# Nanobody design against an ArsR family regulator

The starting design is a nanobody that sits with its three CDRs and part of its framework against a largely helical face of the target, an ArsR family transcriptional regulator from Acidipropionibacterium acidipropionici. All structures and binding effects described here are computed, not measured.

Target sequence: MSDAKGTPSDDDLVFKALASPVRRQILDLLKESPRTTGEVCAKVQGLDRTTVLQHLRVLERAGIVNGDKVGRQRRLTLAPLPIKRIYDRWIGDYARAAVDLLESLGQ

Starting nanobody: QVQLQESGGGLVQAGGSLRLSCAASGSISSDNDMTWYRQAPGKQREWVATMFSDGITEYASSVEGRFTLSRDNAKNTVYLQMNSLKPEDTAVYYCNLLQGGRQYWGQGTQVTVSS

Numbering is sequential along each chain and follows no antibody scheme. Acidic binder residues meet target arginines: D31 and D33 pair with R57, D54 with R74, and E58 with R49. Between them, the binder's Y37, F52, N96, L98 and Q103 cover the target helix bearing T50, L53 and Q54. Each variant mutates the reference, meaning the best binder so far, and is compared with it.

1. E to D at position 58 and G to F at position 101 are predicted to diminish binding greatly. In the reference, E58 forms a salt bridge with target R49, and the G101 backbone hydrogen-bonds to target Q54. The shorter aspartate may reach R49 poorly, but the variant has no reliable pose in which to check this.

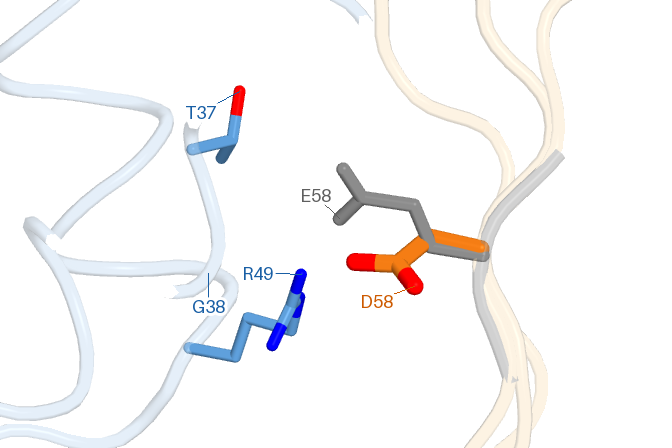
E to D at position 58, overlaid on the reference pose, with the old side chain gray, the new one orange, and target T37, G38 and R49 blue. Each close-up shows one of several predicted models, with close polar atoms joined by dashes; the discussion ignores those that don't recur across predictions.

2. D to L at position 33, N to S at position 96 and L to I at position 98 are strongly disfavored by the calculation. Leucine cannot keep the D33 salt bridge to target R57, and the other mutations reshape the surface covering target T50, L53 and Q54. The new contacts are uncertain.

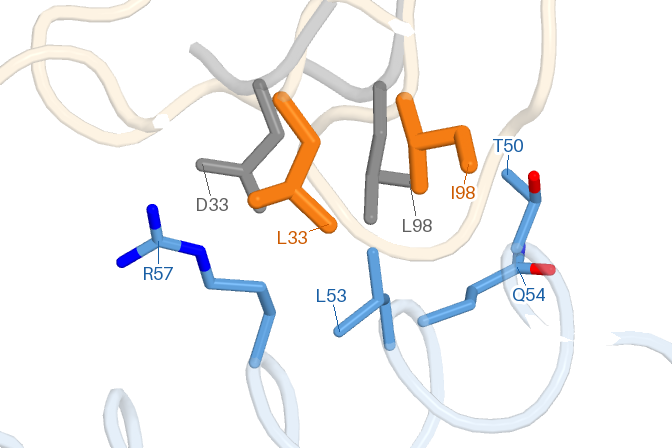
L to I at position 98 and D to L at position 33, overlaid on the reference pose beside target T50, L53, Q54 and R57.

3. With D to E at position 33 and R to Y at position 102, the nanobody is predicted to bind far worse. D33 pairs with target R57, while R102 only grazes target Q54. Glutamate keeps the charge, so length may matter at position 33, although the variant cannot be placed reliably and the tyrosine could also be responsible.

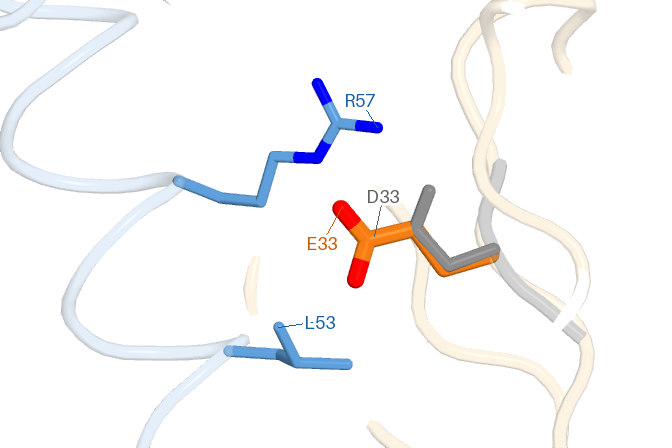
D to E at position 33, overlaid on the reference pose near target L53 and R57.

4. T to R at position 50 and F to I at position 52 are predicted to diminish binding sharply. The binder's T50 lightly touches target R49 and L53, and F52 rests against target L53 and R74. No dependable pose emerges, but repulsion from R49 and loss of the aromatic ring are both plausible costs.

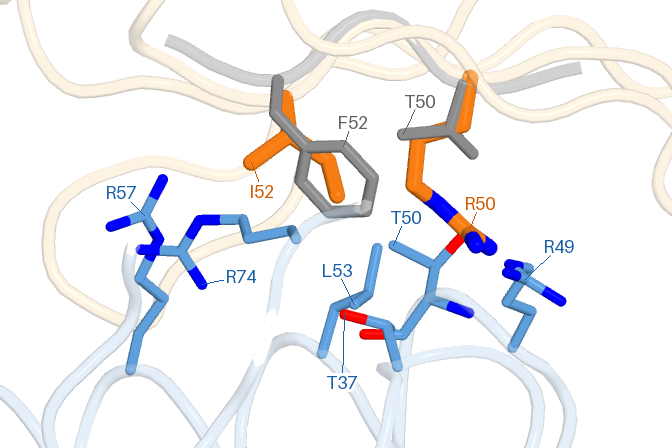
F to I at position 52 and T to R at position 50, overlaid on the reference pose by target R49, L53 and R74.

5. I to E at position 56, N to S at position 96 and G to A at position 100 give a variant predicted to bind much worse. In the reference, I56 lies against target K69 and R74, N96 meets target T50, and G100 has no steady partner. Lost packing may outweigh any attraction from the added acid, though the new arrangement is unresolved.

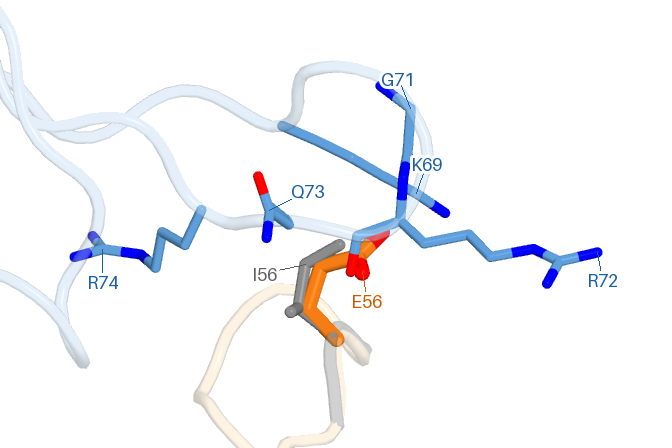
I to E at position 56, overlaid on the reference pose alongside target K69, Q73 and R74.

6. T to V at position 35 with D to G at position 54 is heavily disfavored by the calculation. T35 only brushes target T50 and L53, whereas D54 forms a salt bridge with target R74. Removing that acid seems the likelier cost, but there is no trustworthy pose to confirm it.

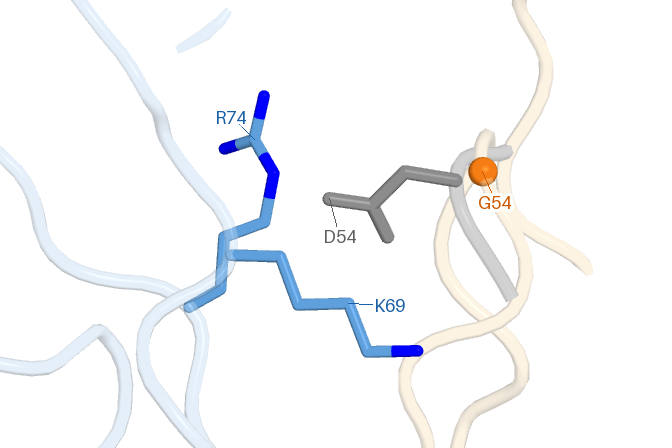
D to G at position 54, overlaid on the reference pose near target K69 and R74.

7. F to Y at position 52, I to Y at position 56 and G to N at position 101 are predicted to diminish binding. F52 and I56 both lean on target R74, and G101 bonds to target Q54 through its backbone. The larger tyrosines might crowd each other near R74, although their placement is uncertain.

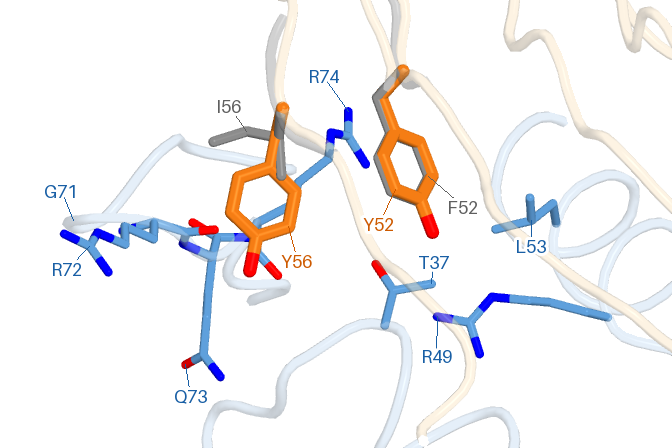
F to Y at position 52 and I to Y at position 56, overlaid on the reference pose by target L53, Q73 and R74.

8. With D to T at position 31, T to N at position 35 and E to N at position 58, predicted binding is far worse. Neutral residues replace the acids that pair with target R57 and R49, and a light contact near target T50 is altered. Weaker charge attraction is a reasonable inference, though no convincing pose is found.

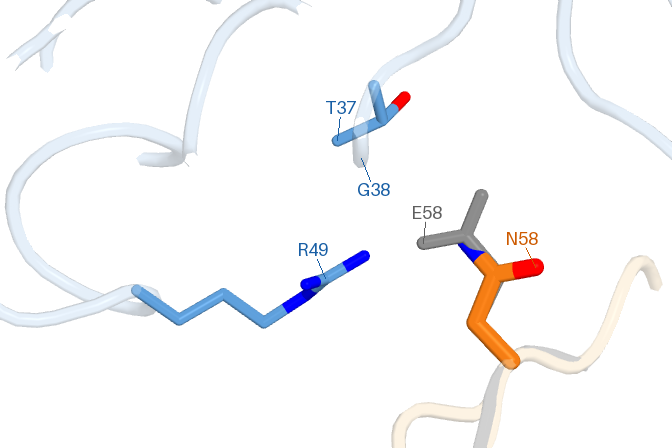
E to N at position 58, overlaid on the reference pose beside target T37, G38 and R49.

9. F to H at position 52 and E to D at position 58 are disfavored by the calculation. Histidine would offer target L53 and R74 a smaller, more polar ring, and aspartate would shorten the reach toward target R49. The modelled complex is too uncertain to show which matters.

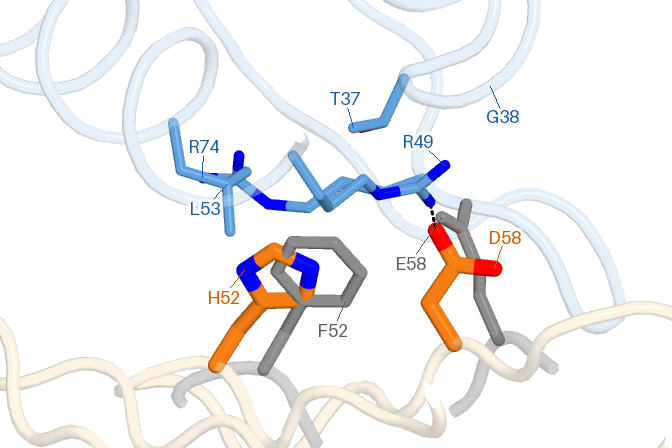
E to D at position 58 and F to H at position 52, with target R49, L53 and R74.

10. G to E at position 100 and G to E at position 101 are predicted to boost binding greatly. E101 keeps the backbone hydrogen bond to target Q54, adds salt bridges to target K16 and R61, and lies against target V58. Position 100 still has no steady partner. The contacts suggest that E101 helps by reaching an unused basic patch, although neither mutation is tested alone. Both carry forward in the new reference.

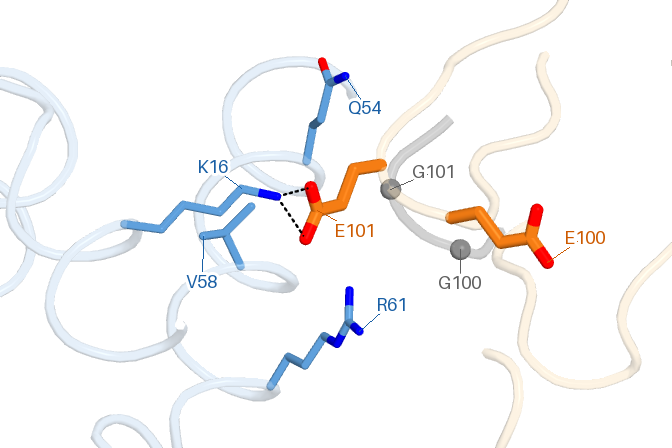
G to E at positions 100 and 101, with target K16, Q54, V58 and R61.

11. E to K at position 58 and Y to W at position 59 yield a nanobody predicted to bind far worse. Lysine puts a positive charge where E58 pairs with target R49, while Y59 has no lasting target contact to lose. The pose is unresolved, but charge reversal is the natural suspect.

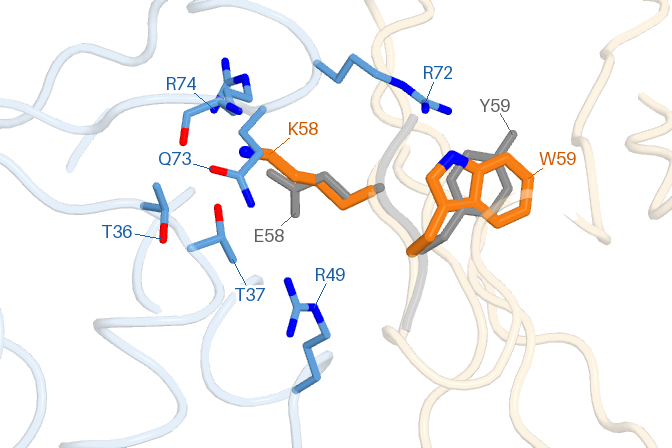
E to K at position 58 and Y to W at position 59, overlaid on the reference pose near target T37, R49 and Q73.

12. N to D at position 32, D to N at position 33 and R to V at position 102 are strongly disfavored by the calculation. The salt bridge from position 33 to target R57 fades to a glancing contact, the new D32 only skims that arginine, and position 102 loses its light touch on target Q54. Binder D31 gains a backbone hydrogen bond to R57, but Q103 loses its bond to target T50. An acid next door apparently cannot stand in for D33.

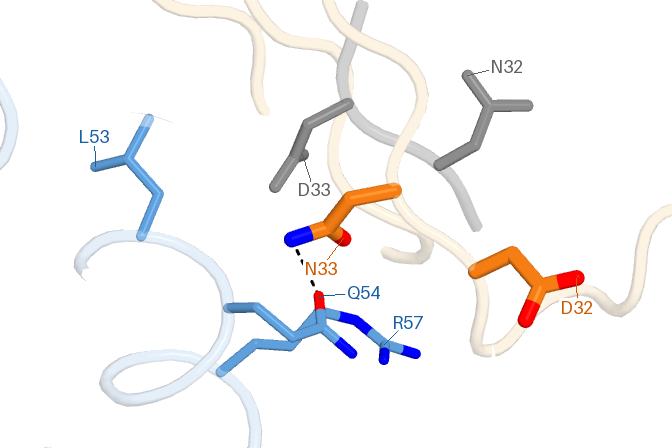
D to N at position 33 and N to D at position 32, with target L53, Q54 and R57.

13. D to F at position 33 and I to V at position 56 are predicted to diminish binding by a wide margin. F33 rests on target L53 and R57 but cannot form the salt bridge. V56 keeps target K69 and R74 while losing Q73, and the bridge from binder R45 to target D48 also disappears. Nonpolar contact seems a poor substitute for charge at position 33.

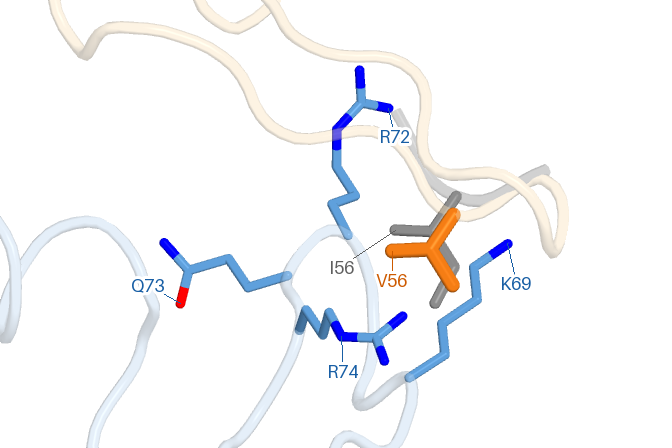
I to V at position 56, with target K69, R72, Q73 and R74.

14. T to D at position 50 and Q to T at position 103 leave predicted binding about unchanged. Binder D50 gains a salt bridge to target R49, while the shorter T103 gives up hydrogen bonds to target T50, T51 and Q54 and simply rests against Q54. These and other gains and losses may cancel. Neither mutation is kept.

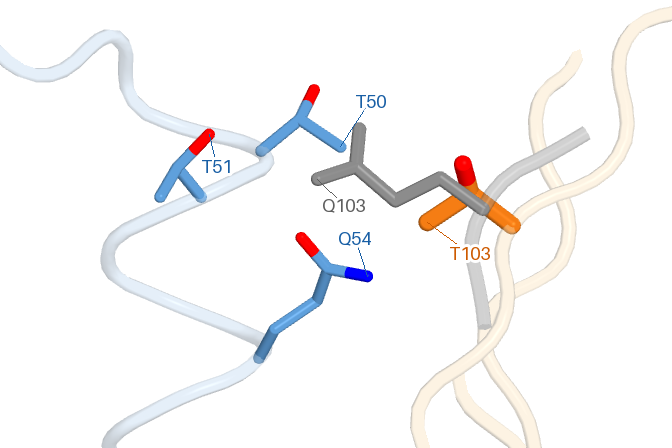
Q to T at position 103, with target T50, T51 and Q54.

15. T to L at position 35 and Y to I at position 59 are favored by the calculation. Leucine meets target T50, as the reference's threonine does, and position 59 still makes no steady contact. Binder D33 gains contact with target L53 and N96 a hydrogen bond to target T50, while D31 loses its bridge to target R57 and Y37 loses some contact. These mixed shifts do not clearly explain the gain. The variant becomes the reference.

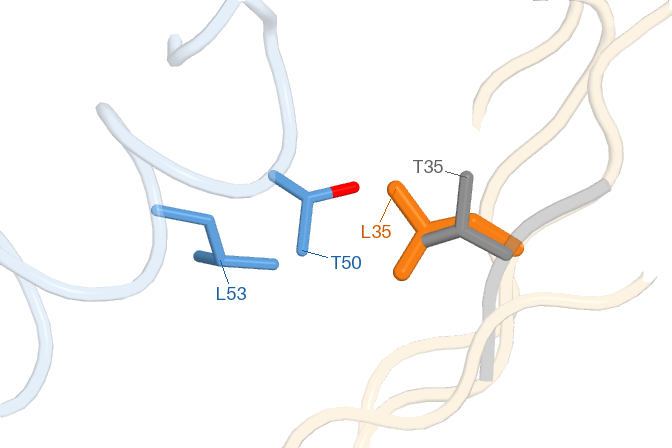
T to L at position 35, with target T50 and L53.

16. With L to W at position 98 and E to Y at position 101, the design is predicted to bind much worse. Tyrosine cannot maintain the E101 salt bridges to target K16 and R61, and tryptophan may be too bulky where L98 meets target L53 and Q54. The variant has no dependable pose.

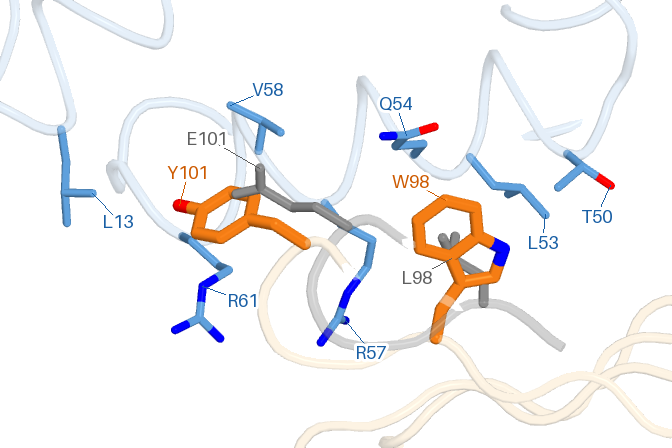
E to Y at position 101 and L to W at position 98, with target L53, Q54, V58 and R61.

17. L to Q at position 35, E to Y at position 58 and N to K at position 96 are predicted to diminish binding severely. Target R49 loses its acidic partner, and both L35 and N96, which fit against target T50, give way to longer polar side chains. With the new contacts unknown, any of these could contribute.

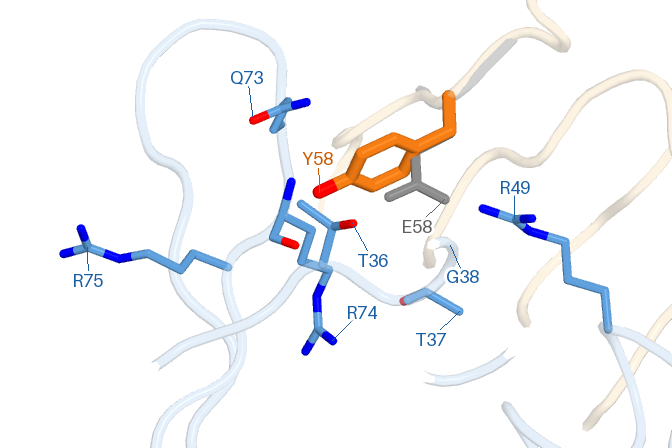
E to Y at position 58, overlaid on the reference pose among target T37, G38, R49 and R74.

18. M to R at position 34, I to V at position 56 and L to P at position 98 are predicted to boost binding. R34, like the methionine, has no steady target contact, and V56 retains target K69, Q73 and R74. P98 meets target T50 and Q54, where leucine met L53 and Q54. Binder Q99 gains a backbone hydrogen bond to Q54 as E101 loses its own, and E100 now pairs with target K16. Proline restricts the backbone and may reposition CDR3, though its effect is not isolated. All three mutations are kept.

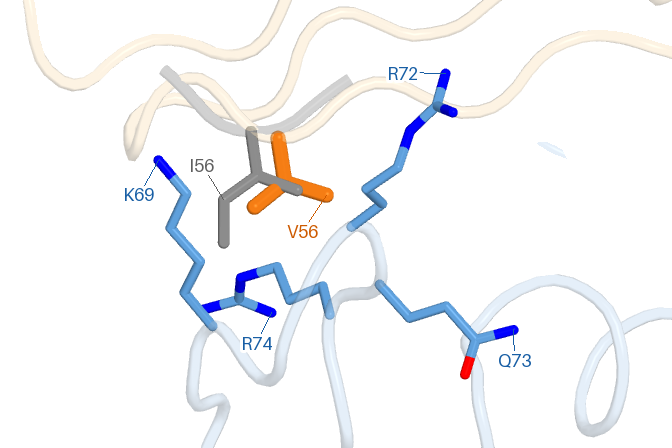
I to V at position 56, alongside target K69, R72, Q73 and R74.

Variant 18 is the best design overall and is predicted to bind far better than the start. It combines its own mutations with those of variants 10 and 15.

Final sequence: QVQLQESGGGLVQAGGSLRLSCAASGSISSDNDRLWYRQAPGKQREWVATMFSDGVTEIASSVEGRFTLSRDNAKNTVYLQMNSLKPEDTAVYYCNLPQEERQYWGQGTQVTVSS

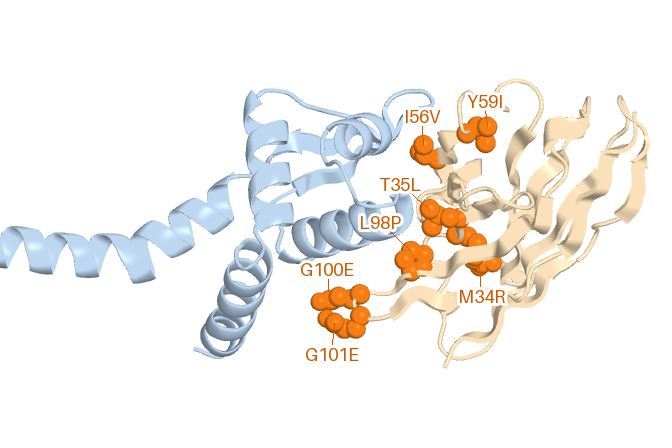
The final complex, with the target pale blue, the binder pale orange and side chains that differ from the start as orange spheres.

The predictions favor a binder that meets this target's basic residues with well-placed acids: D33 for target R57, D54 for R74, E58 for R49, and CDR3 glutamates for K16 and R61. In the final model, E100 reaches both K16 and R61, while E101 pairs with K16. The favored packing residues are L35 and W47 against target R49, F52 against L53 and R74, valine or isoleucine at position 56 against K69 and R74, and P98 against T50 and Q54. Binder Y37, N96 and Q103 supply hydrogen bonds to the target's polar patch of T50, T51 and Q54.

The calculation disfavors every variant that replaces binder D33 or E58, even with the other acid, and every variant that replaces F52, D54 or N96. It also disfavors those with a positive charge at position 50 or 58, near target R49, or an aromatic ring at position 98 or 101. Because the mutations always come in combination, these preferences for individual positions remain inferences.